Mutating a minibinder against a Sphingomonas Csu type fimbrial protein

The target is a Csu type fimbrial protein from Sphingomonas.

Target sequence: MGVPNTSPWSLRVAVLTAMVGAATIAAPASAQTKTSTLDVGATVTKNCTVSASAIAFGGIDTTSTAARDGTGGISVTCTFGAGWSAAADKGQGADATVATRQMAGPNGDVLNYGLYKDDAHTVAWGDGTGETEEIADTGNGLAQPKPIYASIMPNQQTAHAGSYADQVTVTLTY

Starting binder sequence: SPKKLKANIYAMAGVEAGMSKEERKKLKEELEKNAKEEEEKALAQAKEYGNKEQEEETKKMYKPIFKNYDKALG

None of these binders has been made or tested, so all structures and binding effects are computed predictions.

True or false: Gln45Trp weakens the predicted binding of the starting design, our initial template.

Result: True, by a large margin. In the binder's first helix, Gln45 hydrogen-bonds to the backbone of target Ala143. Tryptophan trades that bond for contact with target Leu142, which binder Tyr49 and Asn51 no longer reach. The bulky ring probably crowds them out.

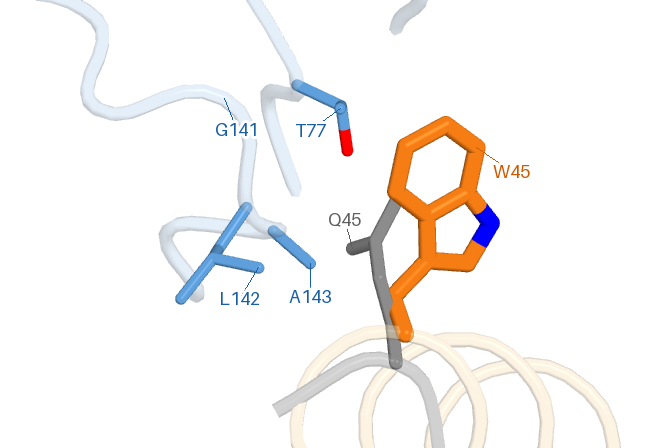
Gln45Trp, with the old side chain gray, the new one orange, and target Thr77, Gly141, Leu142 and Ala143 blue. Throughout, dashed lines are the polar contacts of just the one model drawn; the text counts only contacts that most of the models share.

Do Asn8Thr, Tyr10Lys and Ala11Leu together improve predicted binding?

Result: No, it worsens. All three lie in the binder strand that pairs with the target's strands. Thr8 still touches target Gln167, but Lys10 loses tyrosine's contact and hydrogen bond with it. Leu11 leaves target Met103 and reaches Ile55, Phe57 and Val168. This candidate cannot separate their effects.

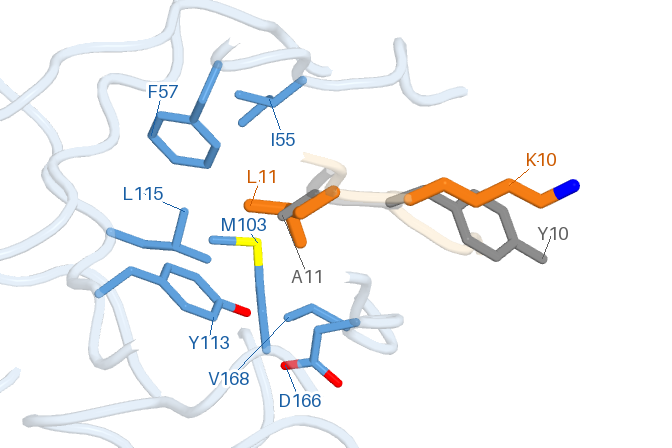
Ala11Leu and Tyr10Lys with target Ile55, Phe57, Tyr113 and Val168.

Is the modelled effect of Met12Trp on affinity enhancing, neutral or detrimental?

Result: Strongly detrimental. This strand position keeps its backbone bonds to target Ile55 and Phe57, but its side chain moves from target Ala56 to Ala165, and binder Gly18 loses its bond to target Ser163. Tryptophan may be too large here.

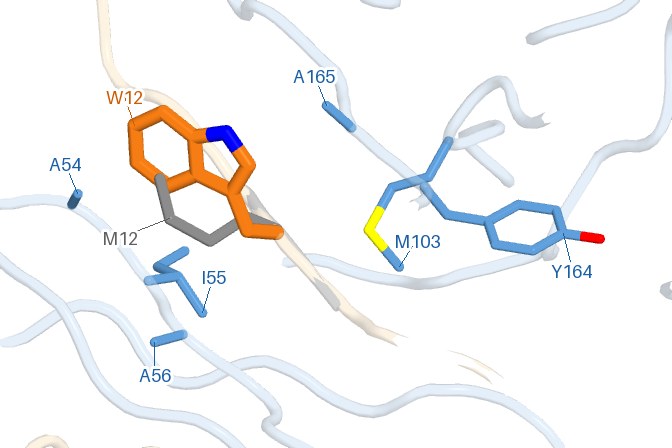
Met12Trp with target Ile55, Ala56 and Ala165.

Is Tyr69Ile predicted to bind better than, worse than or the same as the template?

Result: Far worse. From the binder's second helix, Tyr69 hydrogen-bonds to the backbone of target Ala54. Isoleucine still touches target Ala56 but cannot form that bond, and the binder shifts position, suggesting that tyrosine anchors the helix.

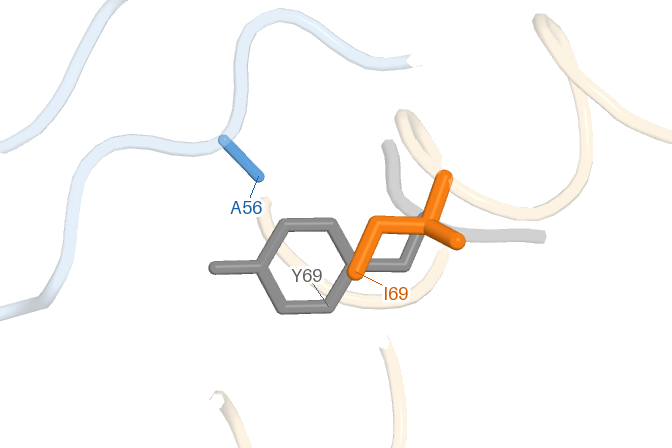
Tyr69Ile beside target Ala56, with the old binder overlaid on the new pose.

What happens to predicted affinity when Tyr10Gln is introduced?

Result: It holds about steady, and the template stays. Glutamine preserves the backbone bond to target Ile55 and both the contact and hydrogen bond with target Gln167. An aromatic ring seems unnecessary at this strand position.

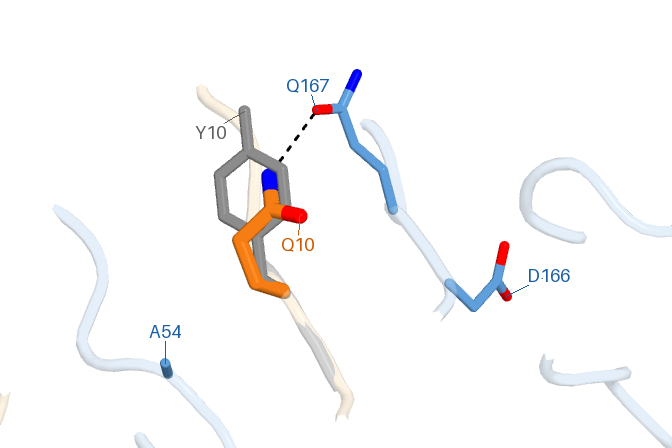
Tyr10Gln with target Ala54, Asp166 and Gln167.

True or false: Gln45Ser is expected to weaken binding.

Result: True. Serine only grazes target Leu142 and loses the bond to the backbone of target Ala143. Taken with the tryptophan candidate, this suggests that the helix needs glutamine's combination of reach and a polar tip.

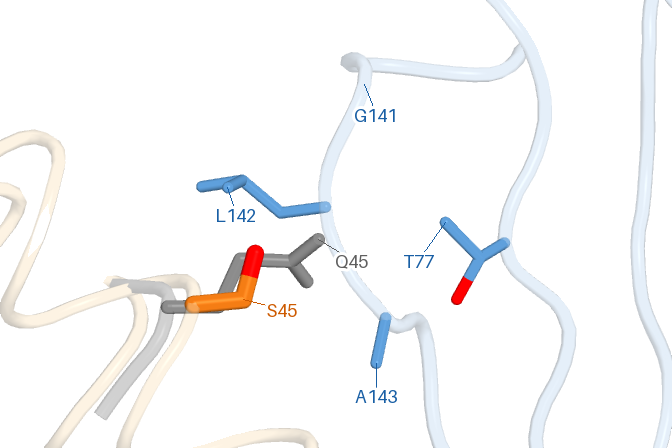
Gln45Ser with target Leu142 and Ala143.

Does combining Ala11Leu, Met12Tyr and Gly14Asp improve predicted binding?

Result: Yes, and this candidate becomes the template. Where Ala11 touches target Met103 and Tyr113, leucine reaches target Ile55, Phe57, Tyr113, Asp166 and Val168, plausibly filling a largely hydrophobic pocket. Binder Tyr12 and Asp14 keep the strand's backbone bonds. Because the mutations arrive together, this comparison credits none individually.

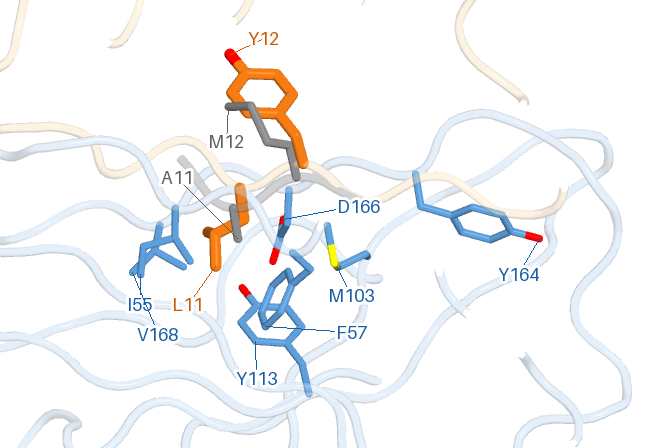
Ala11Leu and Met12Tyr with target Ile55, Phe57, Tyr113 and Val168.

Is Asp14Leu enhancing, neutral or detrimental to computed affinity?

Result: Detrimental. Near the strand's end, position 14 keeps its backbone bond to target Ile60 but switches from target Gly58 to Phe57. Binder Glu16 also comes close to the like-charged target Asp61. Altered pairing and repulsion may both contribute.

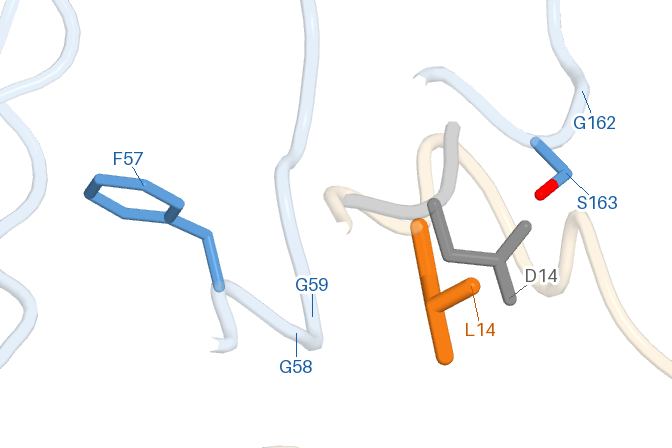
Asp14Leu with target Phe57, Gly58 and Gly59.

With Gln54Leu, Thr58Leu and Ile65Gln, is predicted binding better, worse or the same?

Result: Far worse. In the second helix, Leu54 gives up glutamine's hydrogen bonds to target Asn140 and Ala143 and lies against target Thr49 and Thr77. Position 58 makes only glancing contact before and after, while Gln65 leaves target Thr71 and Gly72 and bonds to the backbone of target Ala54. Losing the polar bonds at 54 is one plausible cause.

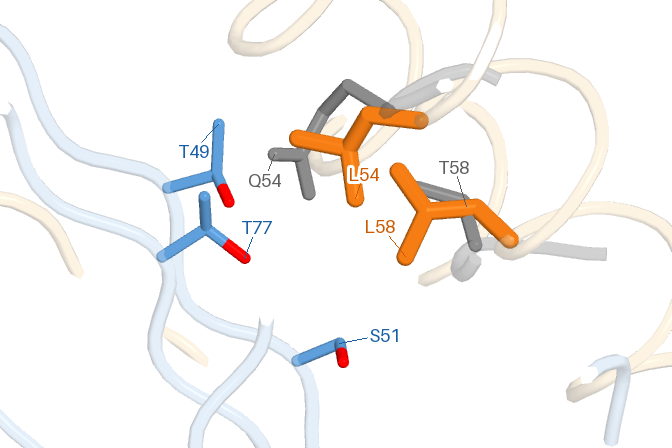
Gln54Leu and Thr58Leu with target Thr49, Ser51 and Thr77, the old binder overlaid on the new pose.

How does modelled affinity respond to Leu5Glu?

Result: It barely moves, and the template is kept. Early in the strand, glutamate loses leucine's contacts with target Cys48 and Thr49 but still touches target Leu172 and Tyr174. The backbone bond to Leu172 survives too, and may matter more than a hydrophobic side chain.

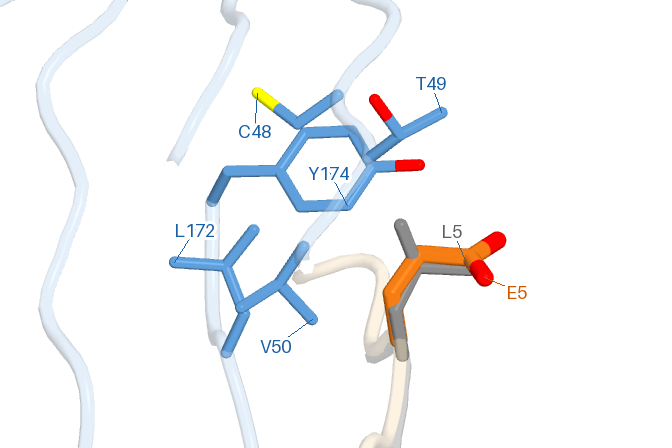
Leu5Glu with target Cys48, Thr49, Leu172 and Tyr174.

True or false: Tyr12Phe, Met61Ile and Ala72Val together weaken predicted binding.

Result: True. Phe12 keeps the strand's backbone bonds. In the second helix, Ile61 retains target Pro145 and Pro147 but loses Gly73, and Val72 adds target Phe57 and Gly58 to its contact with Ala56. The contacts offer no clear cause, though beta-branched residues such as isoleucine and valine generally suit helices less well.

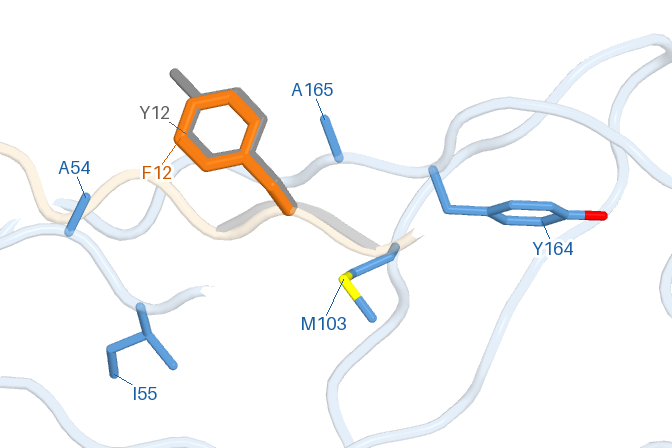
Tyr12Phe with target Ala54, Ile55 and Tyr164.

Does the reversion Asp14Gly improve predicted binding?

Result: No, it worsens. Glycine keeps the backbone bond to target Ile60 but loses the one to Gly58, as leucine does. Aspartate therefore helps in this template, perhaps by steadying the strand's end. Glycine does bond to target Gly58 in the starting design, so context seems to matter.

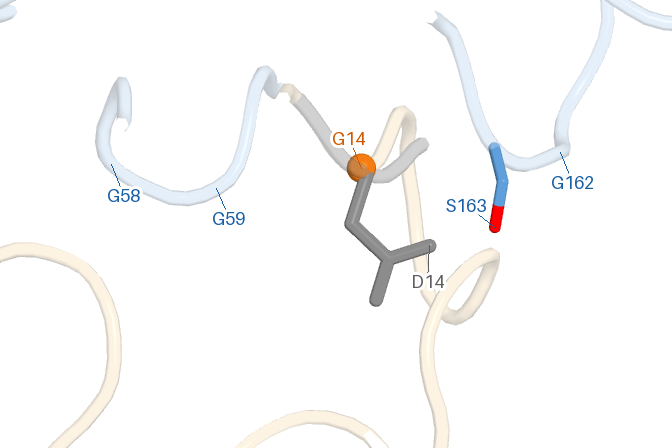
Asp14Gly with target Gly58, Gly59, Gly162 and Ser163.

Is the combined predicted effect of Ile9Trp, Gly18Val and Ile65Asn enhancing, neutral or detrimental?

Result: Strongly detrimental. In the template, Ile9 in the strand nestles among target Ala52, Ile55, Trp125 and Val170, Gly18 in a loop bonds to target Ser163, and Ile65 in the second helix touches target Ser53, Thr71 and Gly72. This candidate cannot be placed reliably on the target, so its contacts are unknown. Tryptophan overfilling the pocket is only a guess.

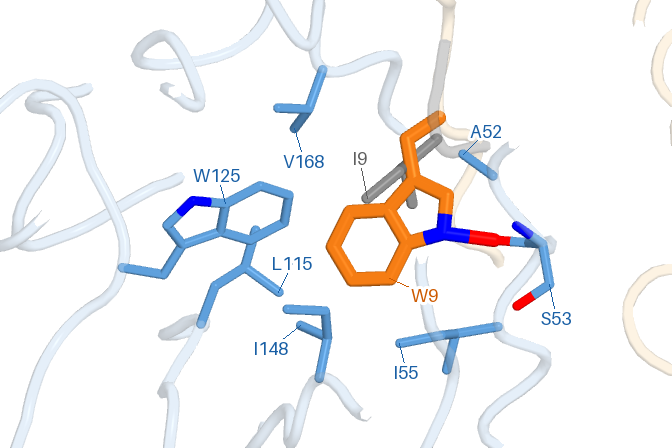
Ile9Trp with target Ala52, Ile55, Trp125 and Val168.

Is Gln54Asp expected to bind better than, worse than or the same as the template?

Result: Worse. Aspartate still touches target Leu142 but loses the hydrogen bonds to target Asn140 and the Ala143 backbone. It is shorter and lacks an amide donor, so it probably cannot link the second helix to this loop as glutamine does.

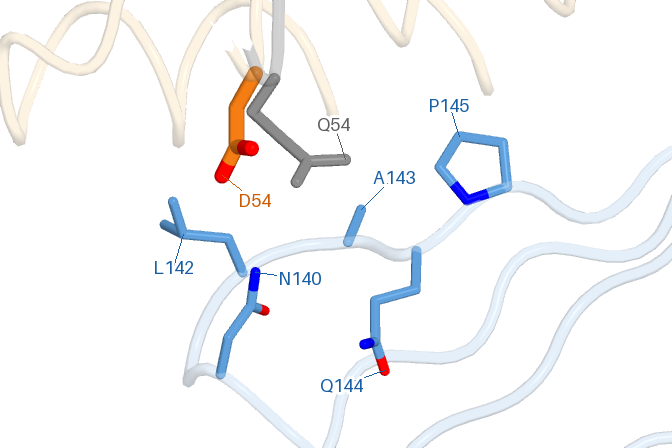
Gln54Asp with target Asn140, Leu142 and Ala143.

What happens to computed affinity with Glu38Ile?

Result: It rises, and this candidate becomes the template. In the first helix, isoleucine gives up glutamate's hydrogen bond to target Ser51 but still rests against it. Binder Asn34 gains a bond to the backbone of target Ala52, and binder Met61 reaches target Lys146. Covering this surface with an uncharged side chain may cost less than stripping water from a carboxylate.

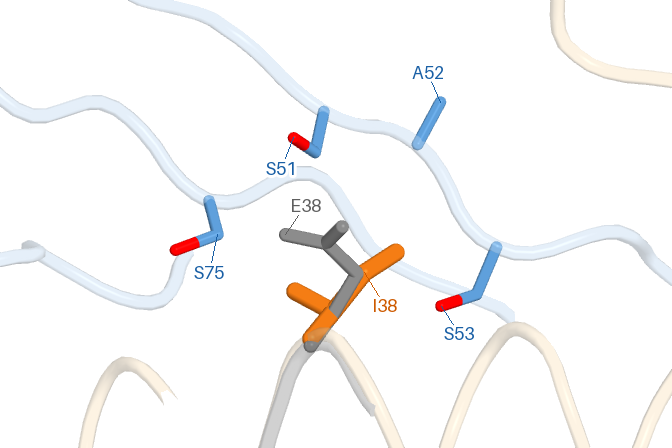
Glu38Ile with target Ser51, Ala52, Ser53 and Ser75.

True or false: combining Tyr10Pro, Ala13Val and Tyr69Val weakens modelled binding.

Result: True, and greatly. In the strand, Pro10 exchanges contact with target Gln167 for Ala54, and Val13 adds contacts with target Ile152 and Tyr164. In the second helix, Val69 loses the bond to target Ala54 and makes no lasting contact. That echoes Tyr69Ile, although proline also tends to distort strands, and the blame cannot be divided.

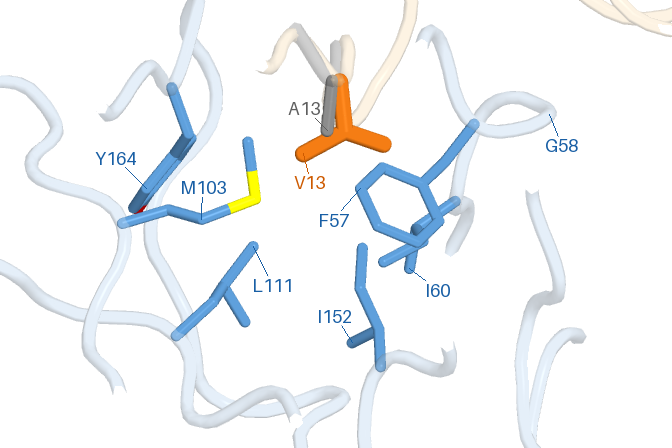
Ala13Val with target Phe57, Ile60, Met103, Ile152 and Tyr164.

Does Tyr12Phe alone improve predicted binding?

Result: No, it stays about the same, and the template keeps tyrosine. The backbone bonds to target Ile55 and Phe57 persist, so the hydroxyl appears dispensable. This points toward Met61Ile, Ala72Val or both as the trouble in the earlier combination.

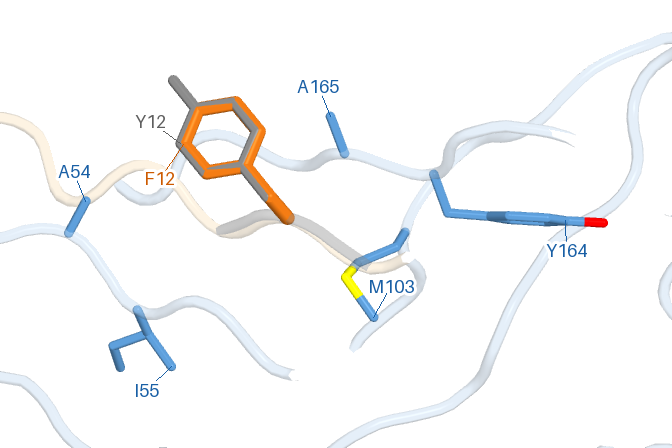
Tyr12Phe with target Ile55, Met103, Tyr164 and Ala165.

Is Asn8Thr enhancing, neutral or detrimental to predicted affinity?

Result: Neutral, so it is not adopted. Threonine keeps the strand's contact with target Gln167 and loses a hydrogen bond to target Thr169 at little apparent cost. Since Leu11 is already in the template, Tyr10Lys becomes the likeliest culprit in the candidate that combines these three mutations, though it is never tried alone.

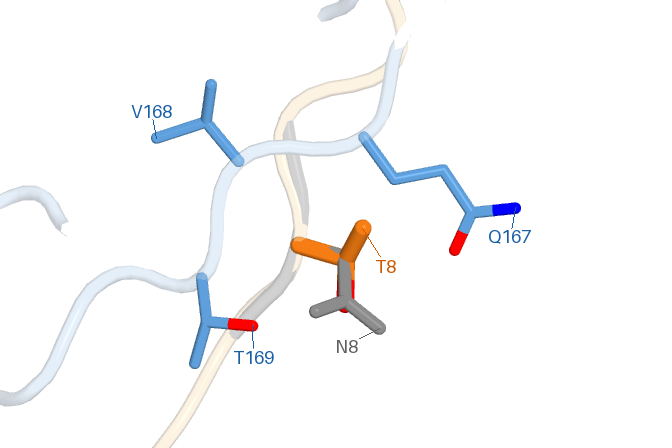
Asn8Thr with target Gln167, Val168 and Thr169.

The best design overall carries Ala11Leu, Met12Tyr, Gly14Asp and Glu38Ile. It is predicted to bind better than the starting design, and its interface is modelled with confidence.

Final binder sequence: SPKKLKANIYLYADVEAGMSKEERKKLKEELEKNAKEIEEKALAQAKEYGNKEQEEETKKMYKPIFKNYDKALG

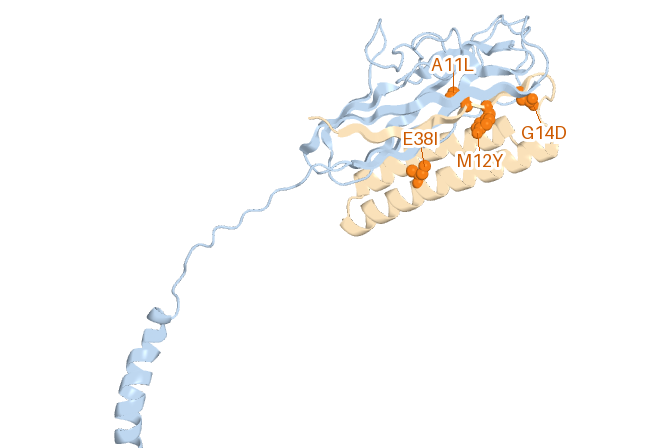
The final complex, with the target pale blue, the binder pale orange and the mutated side chains as orange spheres.

The predictions favor a binder whose strand, from Lys3 to Val15, pairs with the target's backbone and presents Ile9, Leu11 and Ala13 to its hydrophobic residues. They prefer aspartate to leucine or glycine at position 14, and accept tyrosine or phenylalanine at 12. Other strand positions are more forgiving, tolerating glutamate at 5, threonine at 8 and glutamine at 10.

On the binder's helices, the predictions favor side chains long enough to hydrogen-bond with the target's loops: glutamine at 45 and 54, and tyrosine at 69. At 38, nonpolar isoleucine is preferred to glutamate. They argue against shortening those polar anchors or making them hydrophobic, and against tryptophan at 12 or 45. Tryptophan at 9, lysine or proline at 10, and beta-branched residues at 61 or 72 also look risky, though that evidence comes only from combined mutations.